How can a small protein grip a surface that mixes greasy side chains with charged ones? This site spans strands, loops and helices, and a partner must cover its nonpolar parts without stranding its polar groups. The target is a HicB-like antitoxin of toxin-antitoxin system domain-containing protein from Bacteria candidate phyla, and the binder is a 91-residue minibinder.

Target sequence: MQLNLTSQIWKEGKMYVSYNPELDISTCGRTLNEAKKNLKEAIEAFLEEAEKMGTLKQILKESGFVLEKRKWQAPEFLGWERIPIAI

Starting binder: STSEERIEIFKRIQIDRAVRLVEAIGDDEDADEFRRRLESMSPPKVFKVAAVLEAVGIPLKKKGLSFSSLSLEDFSSASFARISVRRPRLQ

Predicted complex (target, then binder):
């Protein structure tokens, strides 16, 4: 089964952070590639476990995936922005 | 300040989140042992173990169940035992 999952990546100082909003999983690394690799591995571990438990379909539905033509479609990505807030 | 320092803080935050889940679905002694094990792991291993714990624990928490209240039949839990956090209580 092939899934398209989101990776949001940013820096916190010299640390790279990657985050998957669909499953609420975050990881980090010393480089961009390390953070991305760690996220992919954590997601794979999560999904493998959810499959073994028989909860994968329900988790995907609750995460906003829709099953169409025998393929899980990710939530439609529409964009990003930073919202300036004065406090 | 250094990337290593920030990564250790990130790891600690991940461990805290995982421990809170174990506290919600297990007992305090299991949570203490789980914390000790995670603290000894490298950050990438912590991320993977935490992800596995979430995959197991979130469904239990949604049902209002704990590991101590489940039989092996209710819970396909061989994966949880493999992460060496806590074995489900047997009948």
């Amino acid at each position: 089964m092939q899934l398209n999952l989101t990776s949001q990546i940013w820096k916190e100082g010299k640390m790279y952070v990657s985050y998957n909003p669909e499953l609420d999983i975050s990881t980090c690394g010393r480089t961009l590639n390390e953070a991305k690799k760690n996220l992919k591995e954590a997601i794979e571990a999560f999904l493998e476990e959810a499959e073994k438990m028989g909860t994968l379909k329900q988790i995907l539905k609750e995460s906003g995936f829709v099953l169409e033509k025998r393929k899980w479609q990710a939530p439609e990505f529409l964009g990003w922005e930073r919202i300036p807030i004065a406090i | 300040s250094t990337s290593e320092e920030r990564i250790e803080i990130f790891k600690r935050i991940q461990i805290d989140r995982a421990v809170r889940l174990v506290e919600a679905i297990g007992d305090d002694e299991d949570a203490d042992e789980f914390r000790r094990r995670l603290e000894s792991m490298s950050p990438p291993k912590v991320f993977k173990v935490a992800a596995v714990l979430e995959a197991v624990g979130i469904p239990l928490k949604k049902k209002g169940l704990s590991f101590s209240s489940l039989s092996l039949e209710d819970f396909s839990s061989a994966s949880f035992a493999r992460i060496s956090v806590r074995r489900p209580r047997l009948q």

Nothing here is measured in the laboratory: all structures and binding effects are computational predictions. Each round makes one substitution in the running best, initially the starting binder, and compares the result with it.

## Round 1: position 51

Problem: Binder Ala51, in helix 3, rests against target Ala42. What happens on changing alanine 51 to phenylalanine?

Solution: The variant is a far poorer predicted binder and is discarded. No reliable bound arrangement emerges. Two alanines in contact imply closely spaced helices, probably with no room for an aromatic ring.

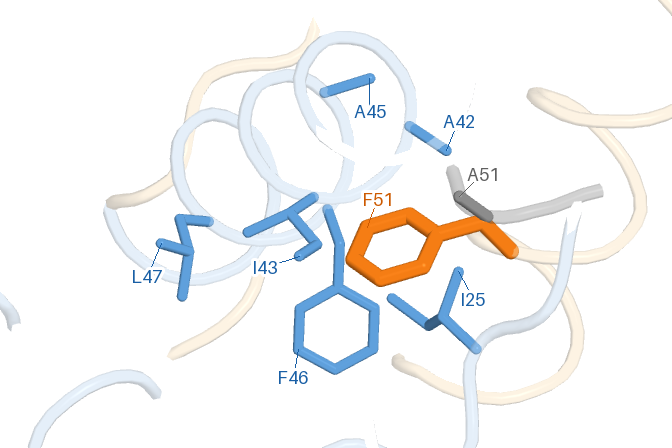
Alanine 51 to phenylalanine, laid onto the earlier pose near target Ala42, Ala45 and Phe46, with the old side chain gray, the new one orange and target residues blue. Only one of the repeated predictions is pictured each time, with dashes for its possible hydrogen bonds; the text counts only contacts that most of the models share.

## Round 2: position 47

Problem: Binder Phe47, also in helix 3, touches target Thr27, Cys28 and Asn38. How does phenylalanine 47 to serine fare?

Solution: It ranks far worse, so Phe47 stays. The model cannot place this binder with confidence. The ring spans a target strand and helix, a gap that serine is probably too small to fill.

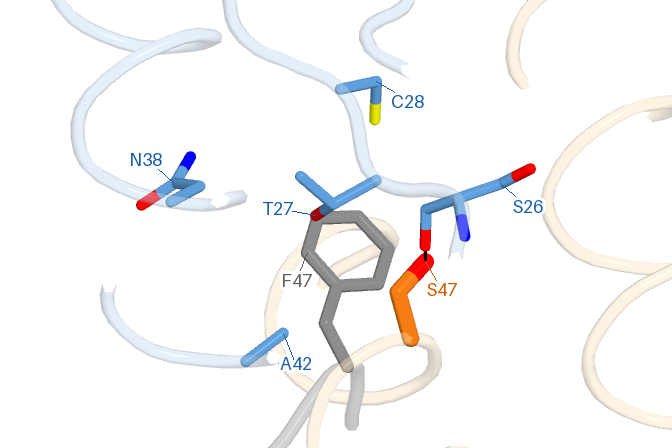
Phenylalanine 47 to serine, with target Thr27, Cys28 and Asn38.

## Round 3: position 54

Problem: Binder Glu54, in helix 3, lies against target Phe46. What does glutamate 54 to serine do?

Solution: Predicted affinity is about the same, and the running best stands. Serine still touches Phe46, suggesting that this contact needs neither a long side chain nor a charge.

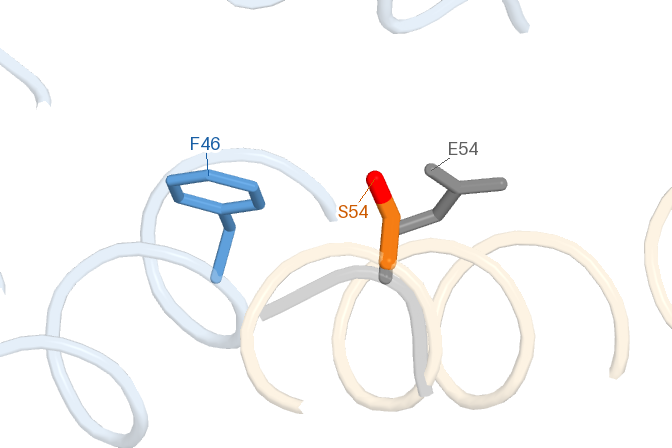
Glutamate 54 to serine, beside target Phe46.

## Round 4: position 79

Problem: Binder Ser79, in helix 4, only grazes target Glu49. What follows from serine 79 to histidine?

Solution: The ranking hardly moves, and serine is retained. Histidine finds no lasting partner on the target, so this position appears peripheral.

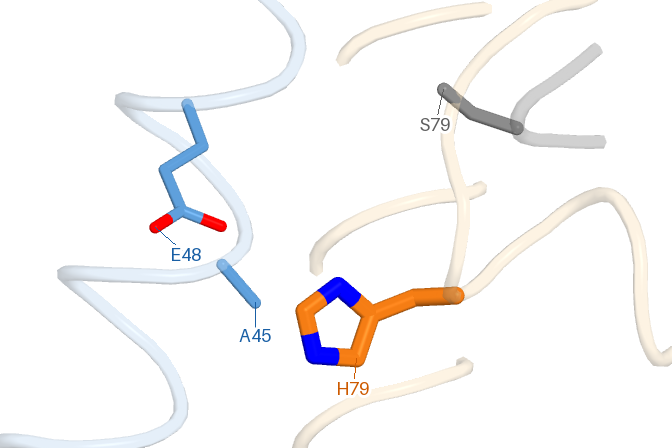
Serine 79 to histidine, with the old binder laid onto the new pose near target Ala45 and Glu48.

## Round 5: position 51

Problem: Binder Ala51 meets target Ala42 with a single methyl group. What is the effect of alanine 51 to glycine?

Solution: The substitution is expected to reduce affinity greatly and is dropped. No dependable complex is predicted. Glycine removes the methyl and tends to loosen helices; with phenylalanine also faring badly, the space seems sized for alanine.

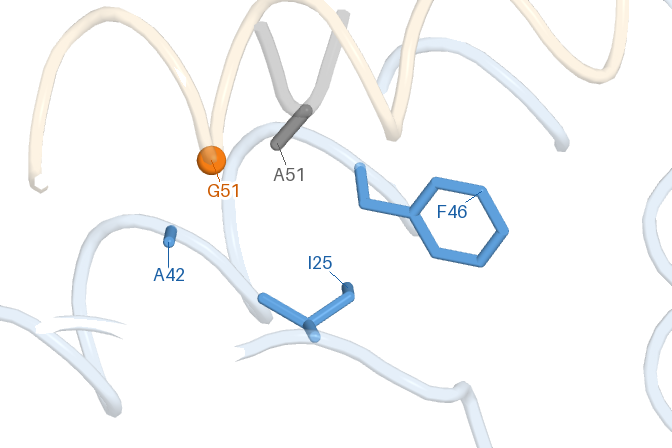
Alanine 51 to glycine, with target Ile25, Ala42 and Phe46.

## Round 6: position 3

Problem: Binder Ser3, near the start of helix 1, touches Lys14 in a target loop. How does serine 3 to leucine compare?

Solution: The modelled interface improves, and this becomes the running best. Leucine reaches target Met15 and Arg30 as well as Lys14, while the binder shifts and its Ile7 leaves target Gly29. Lysine and arginine have hydrocarbon stems beneath their charged tips, which with methionine probably offer leucine a nonpolar bed.

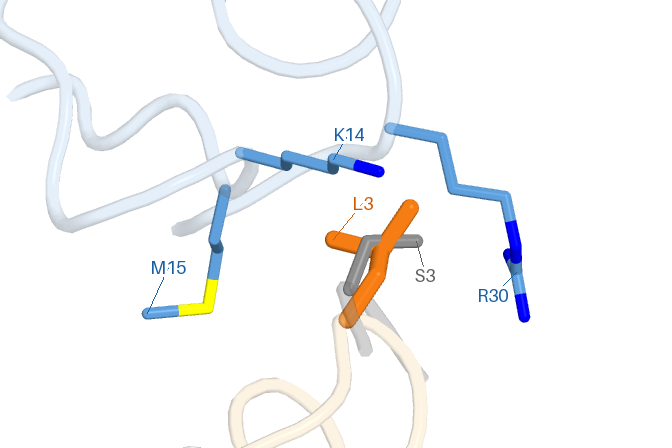
Serine 3 to leucine, with target Lys14, Met15 and Arg30.

## Round 7: position 59

Problem: Binder Pro59, in helix 3, sits against target Thr55. What comes of proline 59 to alanine?

Solution: The variant is expected to be a stronger binder and is carried forward. Alanine touches target Met53 instead; binder Ile58 gains target Ile59, and binder Lys62 gains target Gln58. Proline cannot donate a backbone hydrogen bond, so replacing it may let the helix settle more closely against the target.

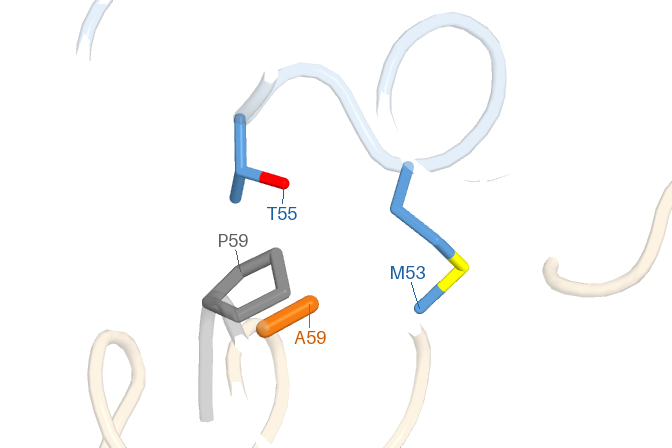
Proline 59 to alanine, with the old binder laid onto the new pose beside target Met53 and Thr55.

## Round 8: position 47

Problem: Binder Phe47 still covers target Thr27, Cys28 and Asn38. How does phenylalanine 47 to serine fare alongside Leu3 and Ala59?

Solution: It ranks worse and is not kept. Serine touches Thr27 and hydrogen-bonds to the backbone of target Ser26, and binder Ala51 gains target Ile25. However, position 47 loses Cys28 and Asn38, binder Leu3 loses target Arg30, and binder Ile7 also leaves Cys28. One hydrogen bond apparently cannot repay the lost packing.

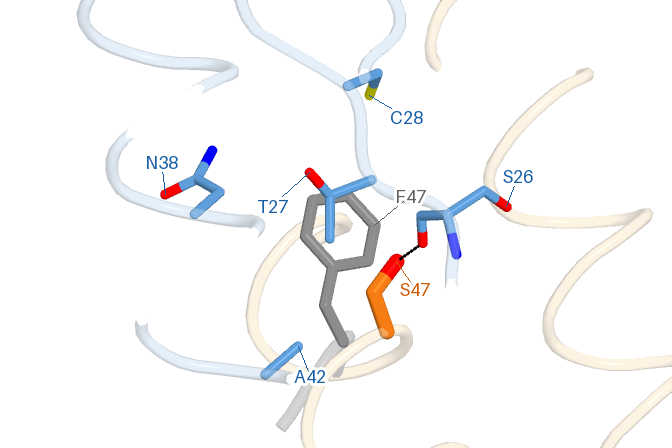
Phenylalanine 47 to serine, with target Ser26, Thr27, Cys28 and Asn38.

## Round 9: position 58

Problem: Binder Ile58, in helix 3, contacts target Phe46 and Ile59. What results from isoleucine 58 to tyrosine?

Solution: This substitution is expected to enhance affinity and joins the running best. Tyrosine gives up Phe46 but lies along target Thr55, Gln58, Ile59 and Glu62, hydrogen-bonding to the glutamate. A broad ring with a polar tip seems well matched to this partly greasy, partly polar helix face.

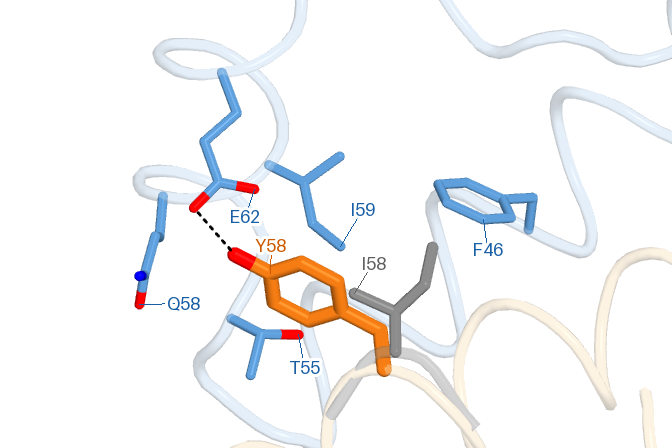
Isoleucine 58 to tyrosine, with target Phe46, Thr55, Gln58, Ile59 and Glu62.

## Round 10: position 55

Problem: Binder Ala55, in helix 3, nestles against target Phe46, Glu49 and Ala50. What happens with alanine 55 to isoleucine?

Solution: The modelled interface deteriorates sharply, and alanine stays. Isoleucine keeps those neighbours and adds target Ile59, but binder Glu54 loses target Phe46 and binder Val56 loses target Glu49. The branched side chain probably wedges the helices apart.

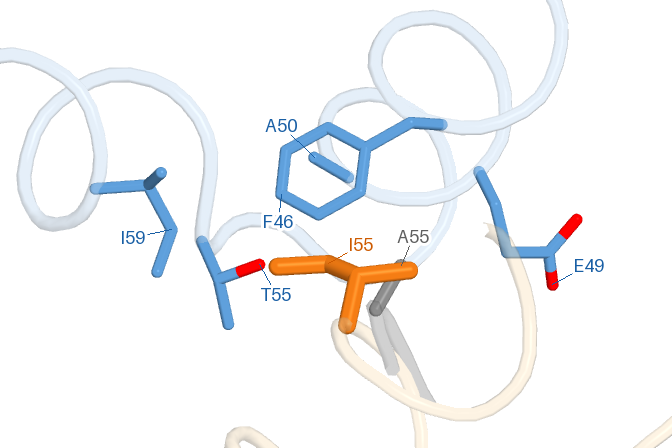
Alanine 55 to isoleucine, with target Phe46, Glu49, Ala50 and Ile59.

## Round 11: position 47

Problem: Binder Phe47 remains against target Thr27, Cys28 and Asn38. What does phenylalanine 47 to serine do with Tyr58 present?

Solution: The result is a poorer predicted binder and is set aside. Serine retains only Thr27, though binder Arg17 gains a hydrogen bond to the backbone of target Asp24. Gains elsewhere seem to soften the loss of the ring without cancelling it.

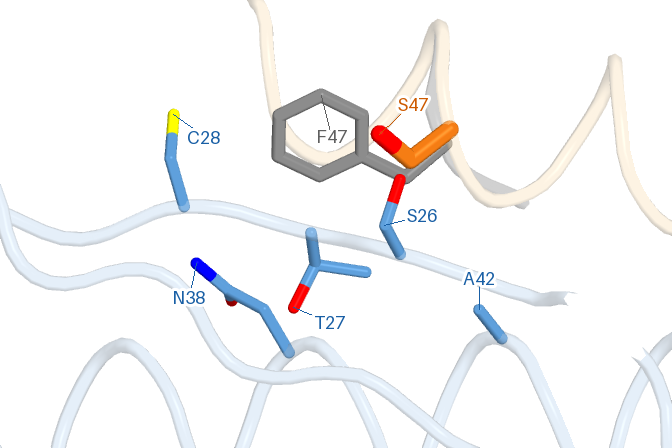
Phenylalanine 47 to serine, near target Thr27, Cys28 and Asn38.

## Round 12: position 56

Problem: Binder Val56, in helix 3, touches target Glu49 and Met53. How does valine 56 to isoleucine compare?

Solution: The two rank about equally, so valine remains. Isoleucine keeps Glu49 but not Met53. The extra carbon appears to be tolerated without adding useful packing.

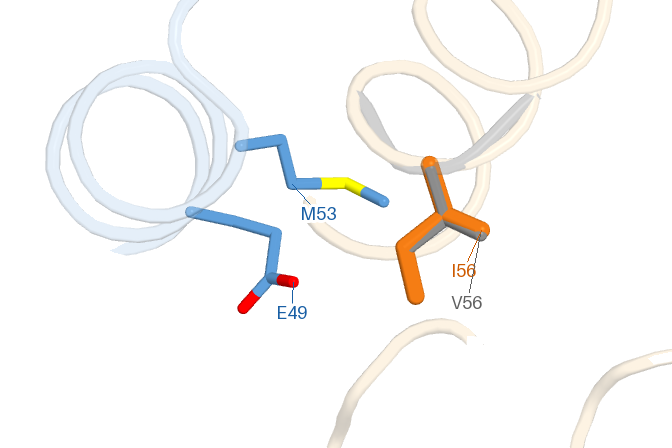
Valine 56 to isoleucine, with target Glu49 and Met53.

## Round 13: position 4

Problem: Binder Glu4, in helix 1, forms a salt bridge with target Arg30. What follows from glutamate 4 to aspartate?

Solution: Expected affinity is essentially unchanged, and Glu4 is kept. Aspartate makes the same bridge, perhaps because the flexible arginine can meet either length of acid.

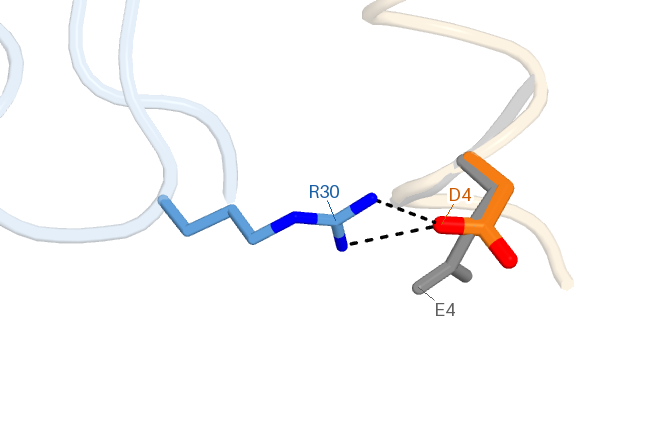
Glutamate 4 to aspartate, beside target Arg30.

## Round 14: position 13

Problem: Binder Ile13, in helix 1, has no persistent contact with the target. What is the effect of isoleucine 13 to arginine?

Solution: The modelled interface is neither better nor worse, leaving the running best in place. Arginine makes no lasting contact either, which likely explains why such different chemistry matters so little.

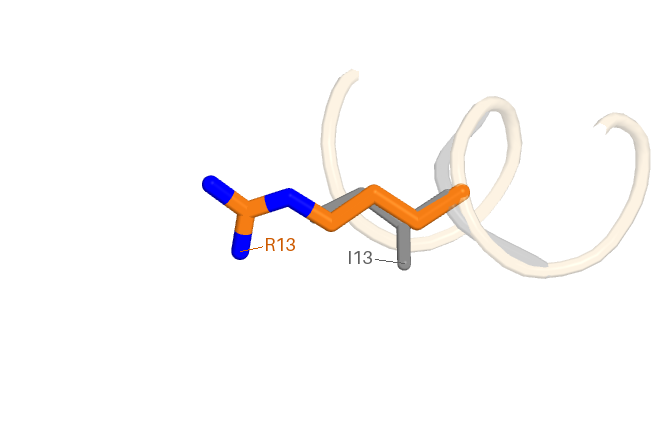
Isoleucine 13 to arginine, with no target residue near enough to draw.

## Round 15: position 47

Problem: The ring of binder Phe47 meets target Thr27, Cys28 and Asn38. What comes of phenylalanine 47 to isoleucine?

Solution: The variant is expected to be a much weaker binder and is discarded. Isoleucine reaches only Thr27; binder Ile7 loses Cys28, and binder Gln14 loses its hydrogen bond to the backbone of target Ser26. Being nonpolar seems insufficient without the ring's reach and flat shape.

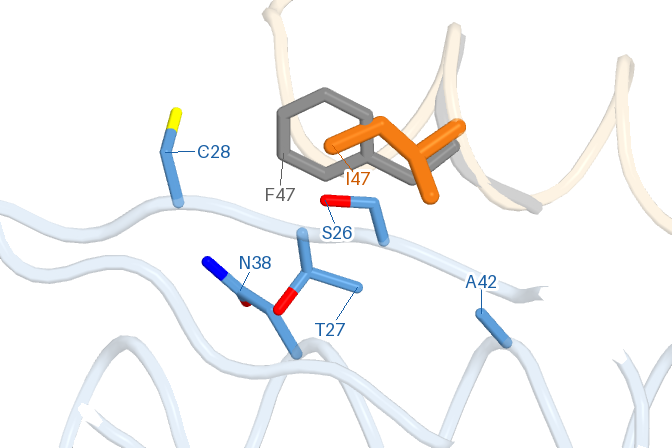
Phenylalanine 47 to isoleucine, with target Ser26, Thr27, Cys28 and Asn38.

## Round 16: position 3

Problem: Binder Leu3 lies among target Lys14, Met15 and Arg30. How does leucine 3 to aspartate fare?

Solution: It is expected to reduce affinity, so leucine stays. Aspartate touches only Lys14 and forms no salt bridge, despite two positive side chains nearby. Nonpolar coverage appears to count for more here than opposite charge.

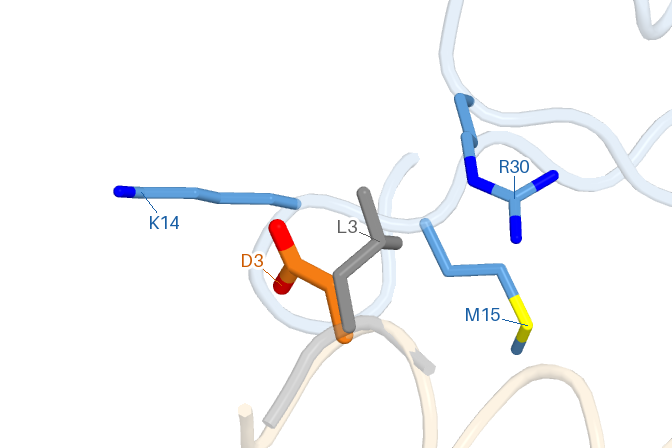
Leucine 3 to aspartate, with target Lys14, Met15 and Arg30.

## Round 17: position 51

Problem: Binder Ala51 still rests on target Ala42. What does alanine 51 to glycine do in the current running best?

Solution: It ranks far worse and is not adopted. Glycine merely brushes target Ala42 and Phe46. The substitutions gained elsewhere apparently cannot offset a small cavity or a looser helix here.

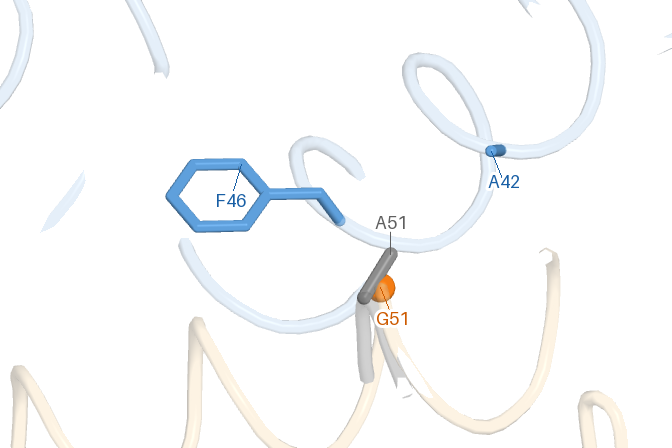
Alanine 51 to glycine, beside target Ala42 and Phe46.

## Round 18: position 3

Problem: Binder Leu3 covers target Lys14, Met15 and Arg30. What results from leucine 3 to phenylalanine?

Solution: The modelled interface deteriorates, and Leu3 is retained. The ring holds all three contacts and adds target Gly29, but binder Ile7 loses Met15 and Arg30, and binder Val56 loses target Met53. Extra bulk probably disturbs the seating of neighbouring side chains.

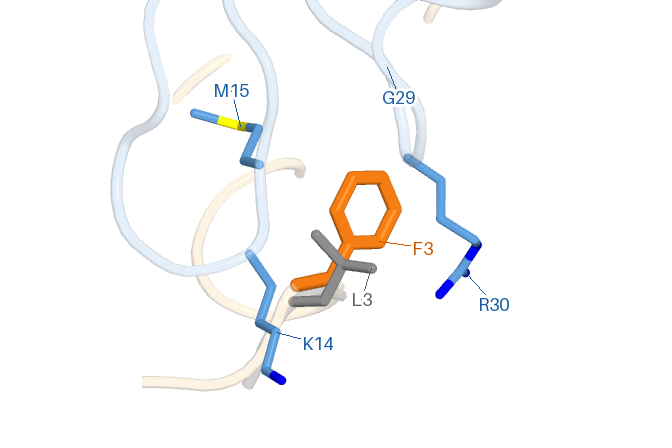
Leucine 3 to phenylalanine, with target Lys14, Met15, Gly29 and Arg30.

## Round 19: position 47

Problem: Binder Phe47 spans target Thr27, Cys28 and Asn38. What happens with phenylalanine 47 to aspartate?

Solution: This is a much poorer predicted binder and is dropped. Only Thr27 stays in contact, and the binder shifts on the target. Like serine and isoleucine, aspartate seems unable to span the site, and partly burying its charge may add a penalty.

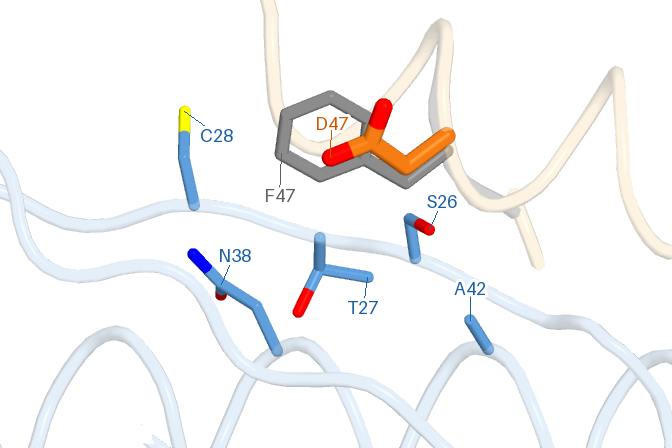
Phenylalanine 47 to aspartate, with target Thr27, Cys28 and Asn38.

## What the predictions favor

The overall best, from round 9, combines serine 3 to leucine, proline 59 to alanine and isoleucine 58 to tyrosine. It ranks far better than the starting binder, and its interface is modelled with confidence.

Final binder: STLEERIEIFKRIQIDRAVRLVEAIGDDEDADEFRRRLESMSPPKVFKVAAVLEAVGYALKKKGLSFSSLSLEDFSSASFARISVRRPRLQ

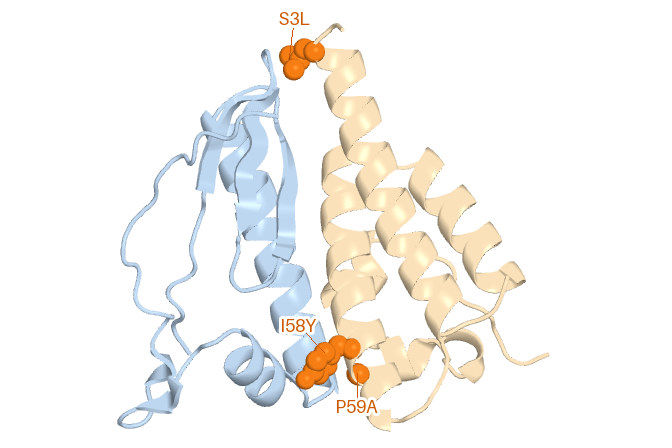
The whole final complex, with the target pale blue, the binder pale orange and the side chains that differ from the start as orange spheres.

In binder helix 1, the predictions favor a medium-sized nonpolar side chain at position 3, against target Lys14, Met15 and Arg30, and accept either acid at position 4. Binder Ile7 and Phe10 cover target Met15 and Cys28, Gln14 hydrogen-bonds to target Ser26, and Arg17 pairs with target Asp24, although no round tests these four.

In binder helix 3, they favor phenylalanine at 47, alanine at 51 and 55 where the helices pass closely, tyrosine at 58 to reach target Glu62, and alanine over proline at 59. Binder positions 13, 54, 56 and 79 tolerate the substitutions tried. The predictions argue against losing the ring at 47, adding bulk at 51 or 55, placing glycine at 51, or putting aspartate or phenylalanine at 3.